# Antibody Fv designs against a Rhizobiaceae DUF4376 domain-containing protein

The starting design is an antibody Fv that sits against a helical surface and neighbouring loops of a DUF4376 domain-containing protein from Rhizobiaceae.

Target sequence: MWTVDAAKMITAEQKADAARQTLCDAINAERTRRIVAGRVIDGIRVTGRDEDARNLTNLALAAQLRLAAQDTETLTTFRDGDNVDHELTPPQIMSLWQQSSEYVSALYAASWALKALDPIPADFADNSYWPE

Starting design: VH: DVQLQESGPGLVKPSQSLSLTCTVTGYSSSKIELWNWIRQFPGNELEWMGYIIYRGYKYYNPSLKSRISITRDTSKNQFFLQLNPVTTEDTATYYCARTDRSNYLLDYWGQGTLVTVSA VL: DIKMTQSPSLMSASPGEKVTMTCSASSSVFFVYWYQQKPRSSPKPWIYLYSNLASGVPARFSGSGSGTSYSLTISSMEAEDAATYYCQQLYEAYATFGAGTKLEIK

All structures and binding outcomes here come from computation, not experiment. Numbering is sequential along each chain. Binder residues are marked VH or VL, and unmarked residues are the target's.

VH covers the target's C-terminal stretch from Ala109 onward, with salt bridges to Asp123 and Glu132. VL lies along the helix from Gln98 to Trp112. Each design is built on and compared with the template, the best design so far.

Design 1. With VH I53V+Y57V, the modelled interface deteriorates sharply. In the template, VH Tyr57 rests against Leu117, Pro119 and Pro121, while VH Ile53 grazes Leu117 and Tyr129. The variant cannot be placed reliably, perhaps because the shorter valines leave this nonpolar patch uncovered.

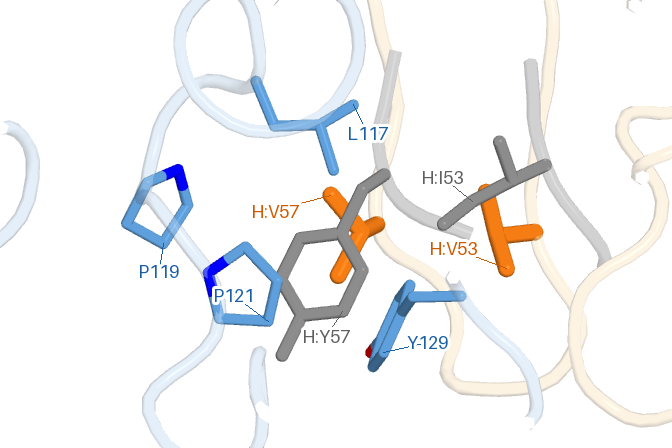
VH Y57V and I53V near Leu117, Pro119, Pro121 and Tyr129, with old side chains gray, new ones orange and target residues blue. In every panel, a dashed line is a polar contact in that particular model; some don't hold up in repeat predictions, and the text doesn't count them.

Design 2. VH I53L+VL F31G is less likely to bind, by the model, and its pose is uncertain. Glycine removes the ring that lies against Ser105, Tyr108 and Trp112. That seems a greater loss than reshaping the lightly engaged VH Ile53, though the changes are not tested separately.

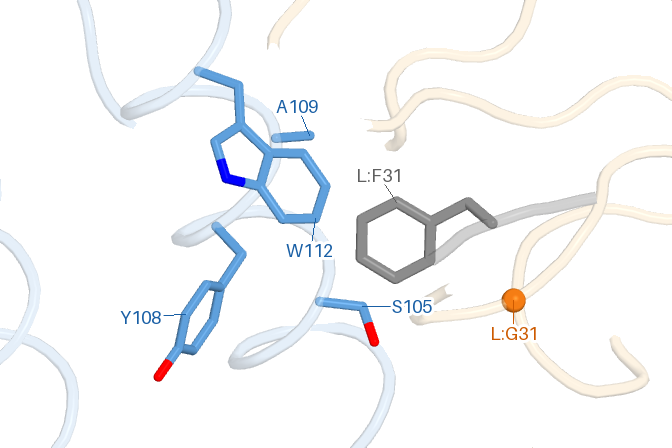
VL F31G beside Ser105, Tyr108, Ala109 and Trp112.

Design 3. VH R101G+VL L90R makes the modelled interface deteriorate severely, leaving no dependable pose. VH Arg101 hydrogen-bonds to the Trp130 backbone, lies against Trp130 and Pro131, and pairs with Glu132; glycine has no side chain to do this. VL Leu90, which only brushes Ala109, gives way to a long, charged residue.

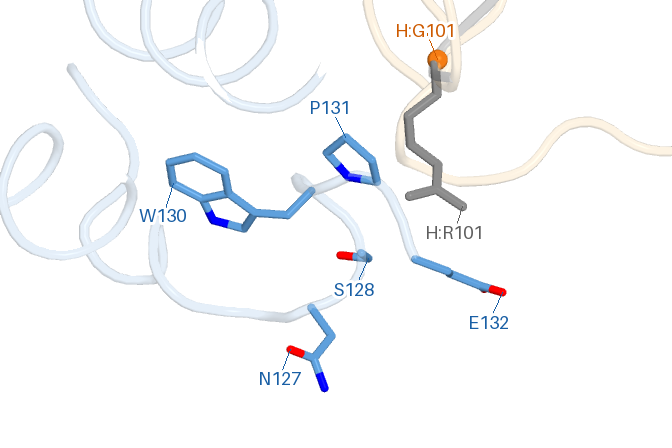
VH R101G near Ser128, Trp130, Pro131 and Glu132.

Design 4. By the model, VH R101S+VL F30W is far less likely to bind. No reliable placement emerges. Serine is probably too short to reach the partners of VH Arg101, and tryptophan may crowd the spot where VL Phe30 meets Trp112.

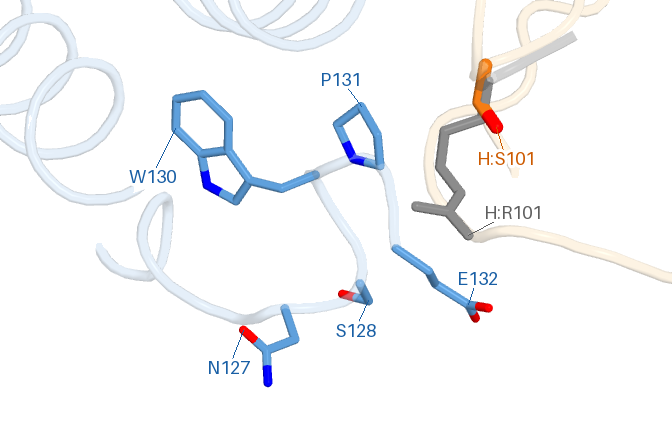
VH R101S near Ser128, Trp130, Pro131 and Glu132.

Design 5. The modelled interface improves with VH R101K+VL Y50F. VH Lys101 gives up the arginine's contacts, including the Glu132 salt bridge, and hydrogen-bonds to the Ser128 backbone. A long, flexible cation may therefore be enough here. Neither residue at VL 50 touches the target consistently, so the contacts do not readily explain the gain. Both changes enter the template.

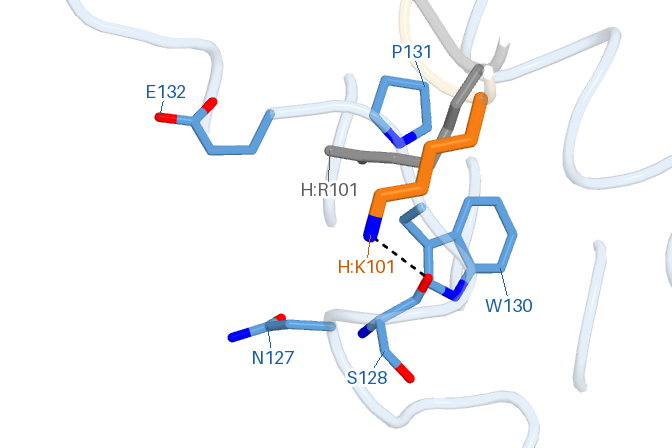
VH R101K near Ser128, Trp130 and Glu132.

Design 6. VL N52S+L90N is far more likely to bind, by the model. VL Ser52 keeps the asparagine's hydrogen bond to Glu102 but releases Gln98. VL Asn90 only skims Ala109 and Trp112, whereas the leucine in the template presses against Trp112. Meanwhile VL Tyr91 and VL Ala93 close onto Trp112, and VH Ile53 onto Leu117. The pair may let the Fv seat more snugly, and both changes are carried forward.

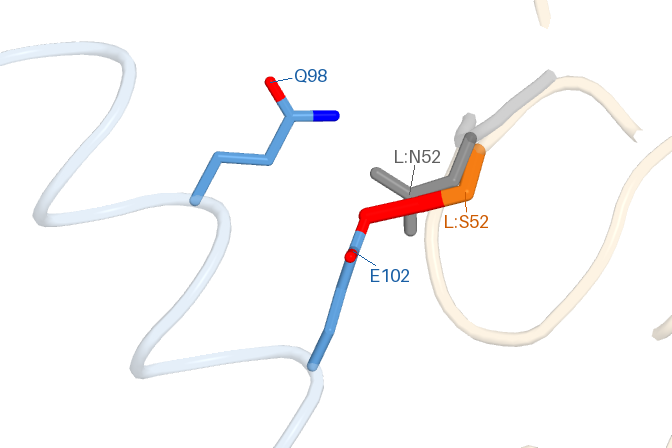
VL N52S beside Gln98 and Glu102.

Design 7. VL L49R+N90D causes a steep deterioration of the modelled interface, with no trustworthy pose. VL Leu49 lies against Glu102 and Ser105. Arginine could in principle pair with that glutamate but may not fit, while aspartate at VL 90 could be costly to bury near Ala109 and Trp112.

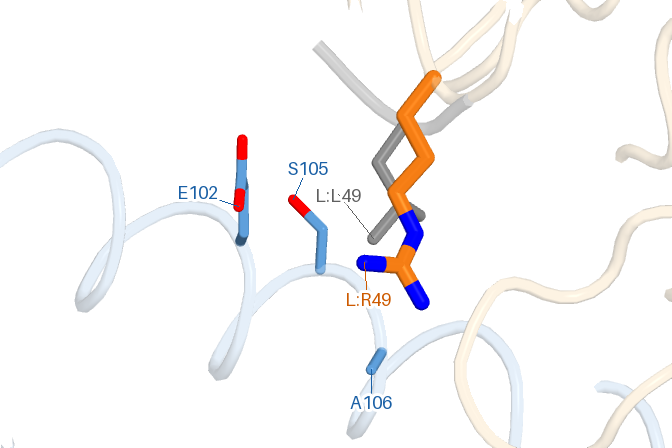
VL L49R beside Glu102, Ser105 and Ala106.

Design 8. With VL Y91L+E92K, binding is much less likely, by the model, and the pose is unresolved. VL Tyr91 leans on Trp112, which VL Glu92 only grazes. Branched leucine may fit the indole poorly, or the charge reversal may disturb the loop.

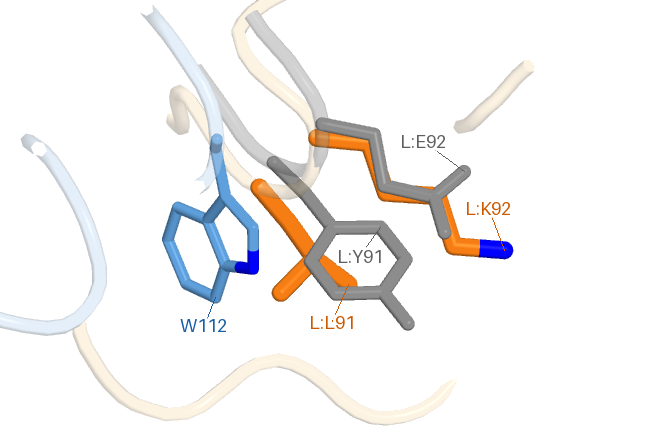
VL Y91L and E92K beside Trp112.

Design 9. VH Y59N+Y104F leaves the modelled interface about level. VH Asn59 still meets Ala116, and VH Phe104 still covers Ala109 and Ala110, suggesting that neither the ring at VH 59 nor the hydroxyl at VH 104 is essential. VH Lys31 gains salt bridges to Asp123 and Asp126, while VH Lys101 loses its bond to Ser128. The template stays.

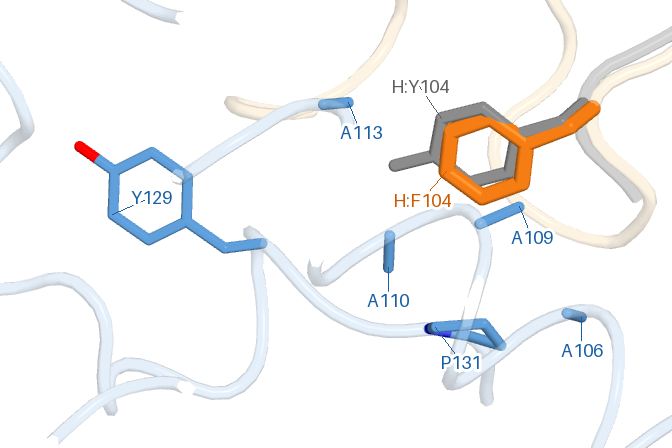
VH Y104F near Ala106, Ala109, Ala110 and Ala113.

Design 10. The modelled interface deteriorates badly with VH Y51N+Y104N, and the Fv has no settled position. VH Tyr51 hydrogen-bonds to the Ala113 backbone and lies against Ala113 and Leu117, while VH Tyr104 covers Ala109 and Ala110. Small, polar asparagines probably cannot fill the space over this alanine-rich helix face.

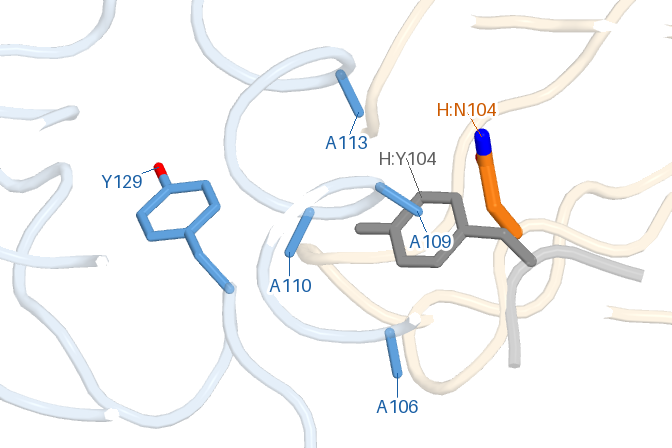
VH Y104N near Ala106, Ala109, Ala110 and Ala113.

Design 11. VH L34I+K101W is less likely to bind, by the model. Isoleucine at VH 34 brushes Ala113 just as leucine does. VH Trp101 trades the Ser128 hydrogen bond for packing against Ala110, Ala113 and Tyr129, and VH Lys31 gains contact with Glu132. The added packing may not repay the loss of a positive charge near this acidic stretch.

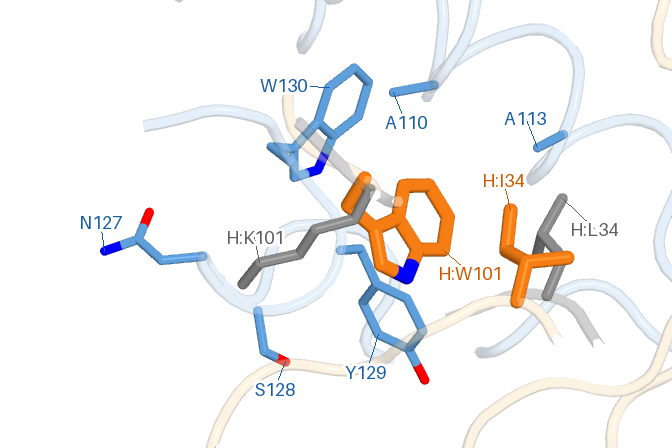
VH K101W and L34I near Ala110, Ala113, Ser128 and Tyr129.

Design 12. For VH Y57H+VL F31R, the modelled interface deteriorates. VH His57 keeps the tyrosine's contacts and adds a hydrogen bond to the Pro119 backbone. VL Arg31 retains Ser105 and Trp112 and reaches Tyr108, and VH Lys31 pairs with Asp123. These gains do not explain the decline; burying more polar side chains may carry a cost.

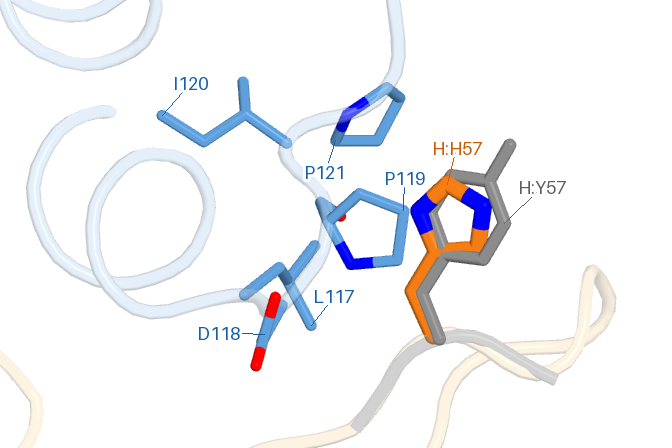
VH Y57H beside Leu117, Pro119 and Pro121.

Design 13. By the model, VL F31W+Y91R is less likely to bind. The partners are unchanged: VL Trp31 meets Ser105 and Trp112, and VL Arg91 meets Trp112. The contacts offer no clear cause, though extra bulk or charge around the target's indole is a plausible one.

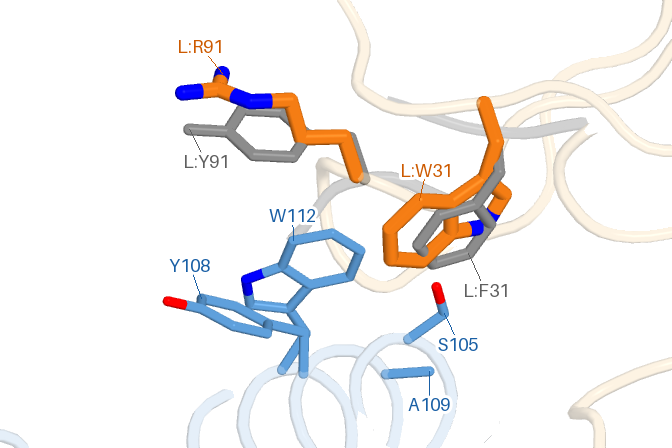
VL F31W and Y91R near Ser105, Tyr108 and Trp112.

Design 14. VH Y51R+R55M brings a large deterioration in the modelled interface, and no pose is convincing. Methionine cannot reproduce the salt bridge from VH Arg55 to Asp123 or its hydrogen bond to Tyr129. Arginine at VH 51 also puts a charge where tyrosine meets Ala113 and Leu117. Either could be responsible.

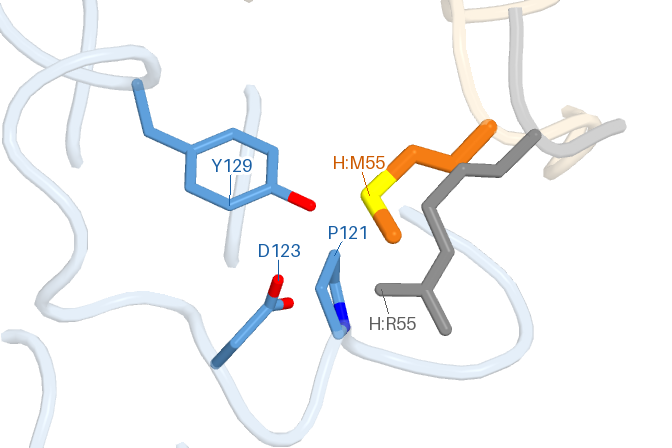
VH R55M near Pro121, Asp123 and Tyr129, with the variant overlaid on the template's pose.

Design 15. VL F31M+Y91M is about as likely to bind as the template, by the model. Both methionines keep contact with Trp112, and VL Met31 holds Ser105 and adds Ala109. VH Tyr104 gains Ala106, while VH Lys101 loses Ser128. Flexible, nonpolar side chains can apparently stand in for these rings, but the changes are not kept.

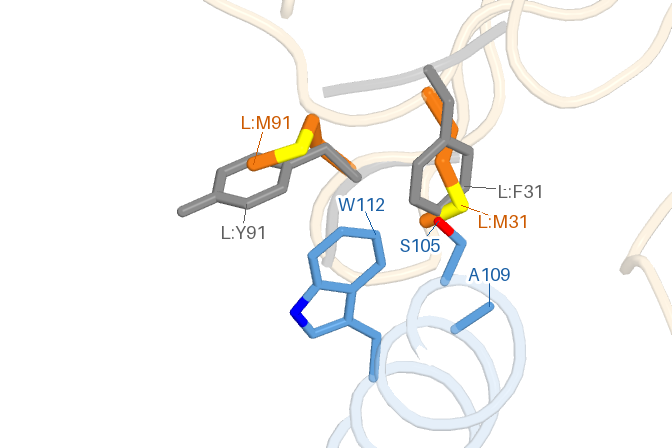
VL F31M and Y91M near Ser105, Ala109 and Trp112.

Design 16. With VH Y57R+VL E92S, the modelled interface deteriorates greatly and the pose is in doubt. Arginine is probably a poor substitute for a ring against Leu117, Pro119 and Pro121. VL Glu92 has only a glancing contact with Trp112, but it is also replaced in design 8, so a role in supporting its loop remains possible.

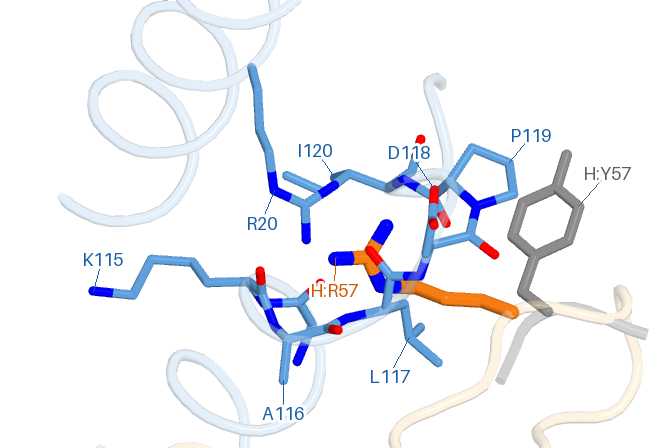
VH Y57R near Leu117, Asp118 and Pro119, with the variant overlaid on the template's pose.

The best design overall is design 6, carrying VH R101K and VL Y50F+N52S+L90N. Its interface is confidently predicted, and by the model it is far more likely to bind than the starting design.

Final design: VH: DVQLQESGPGLVKPSQSLSLTCTVTGYSSSKIELWNWIRQFPGNELEWMGYIIYRGYKYYNPSLKSRISITRDTSKNQFFLQLNPVTTEDTATYYCARTDKSNYLLDYWGQGTLVTVSA VL: DIKMTQSPSLMSASPGEKVTMTCSASSSVFFVYWYQQKPRSSPKPWIYLFSSLASGVPARFSGSGSGTSYSLTISSMEAEDAATYYCQQNYEAYATFGAGTKLEIK

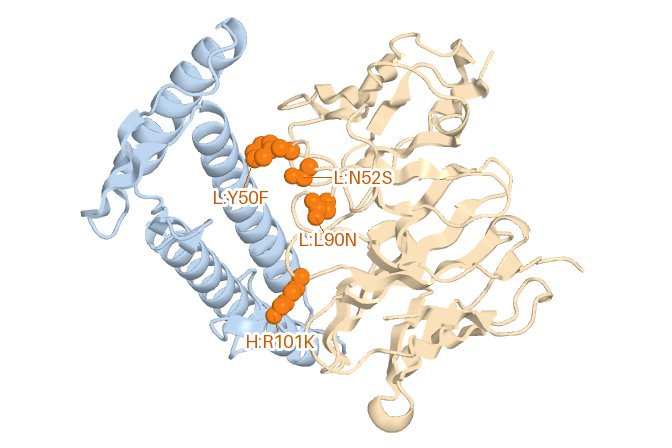
The final complex, with the target pale blue, the binder pale orange and side chains that differ from the start shown as orange spheres.

The predictions favor a binder that covers the target's nonpolar patches, although the paired changes make each single preference an inference. Around Trp112, that means phenylalanine at VL 30 and rings or methionines at VL 31 and 91. The alanine-rich helix face suits tyrosine at VH 51 and tyrosine or phenylalanine at VH 104. The Leu117, Pro119 and Pro121 patch suits tyrosine at VH 57, supported by VH Ile53.

Among the polar contacts, the predictions favor arginine at VH 55 for Asp123, lysine at VH 101 near the Ser128 backbone, and serine at VL 52 for Glu102, together with neutral asparagine at VL 90. They weigh against replacing the central rings with small residues, adding bulk around Trp112, and putting charges at VH 51 or 57 or at VL 31, 49, 90 or 91. Extra contacts alone do not make a better modelled interface.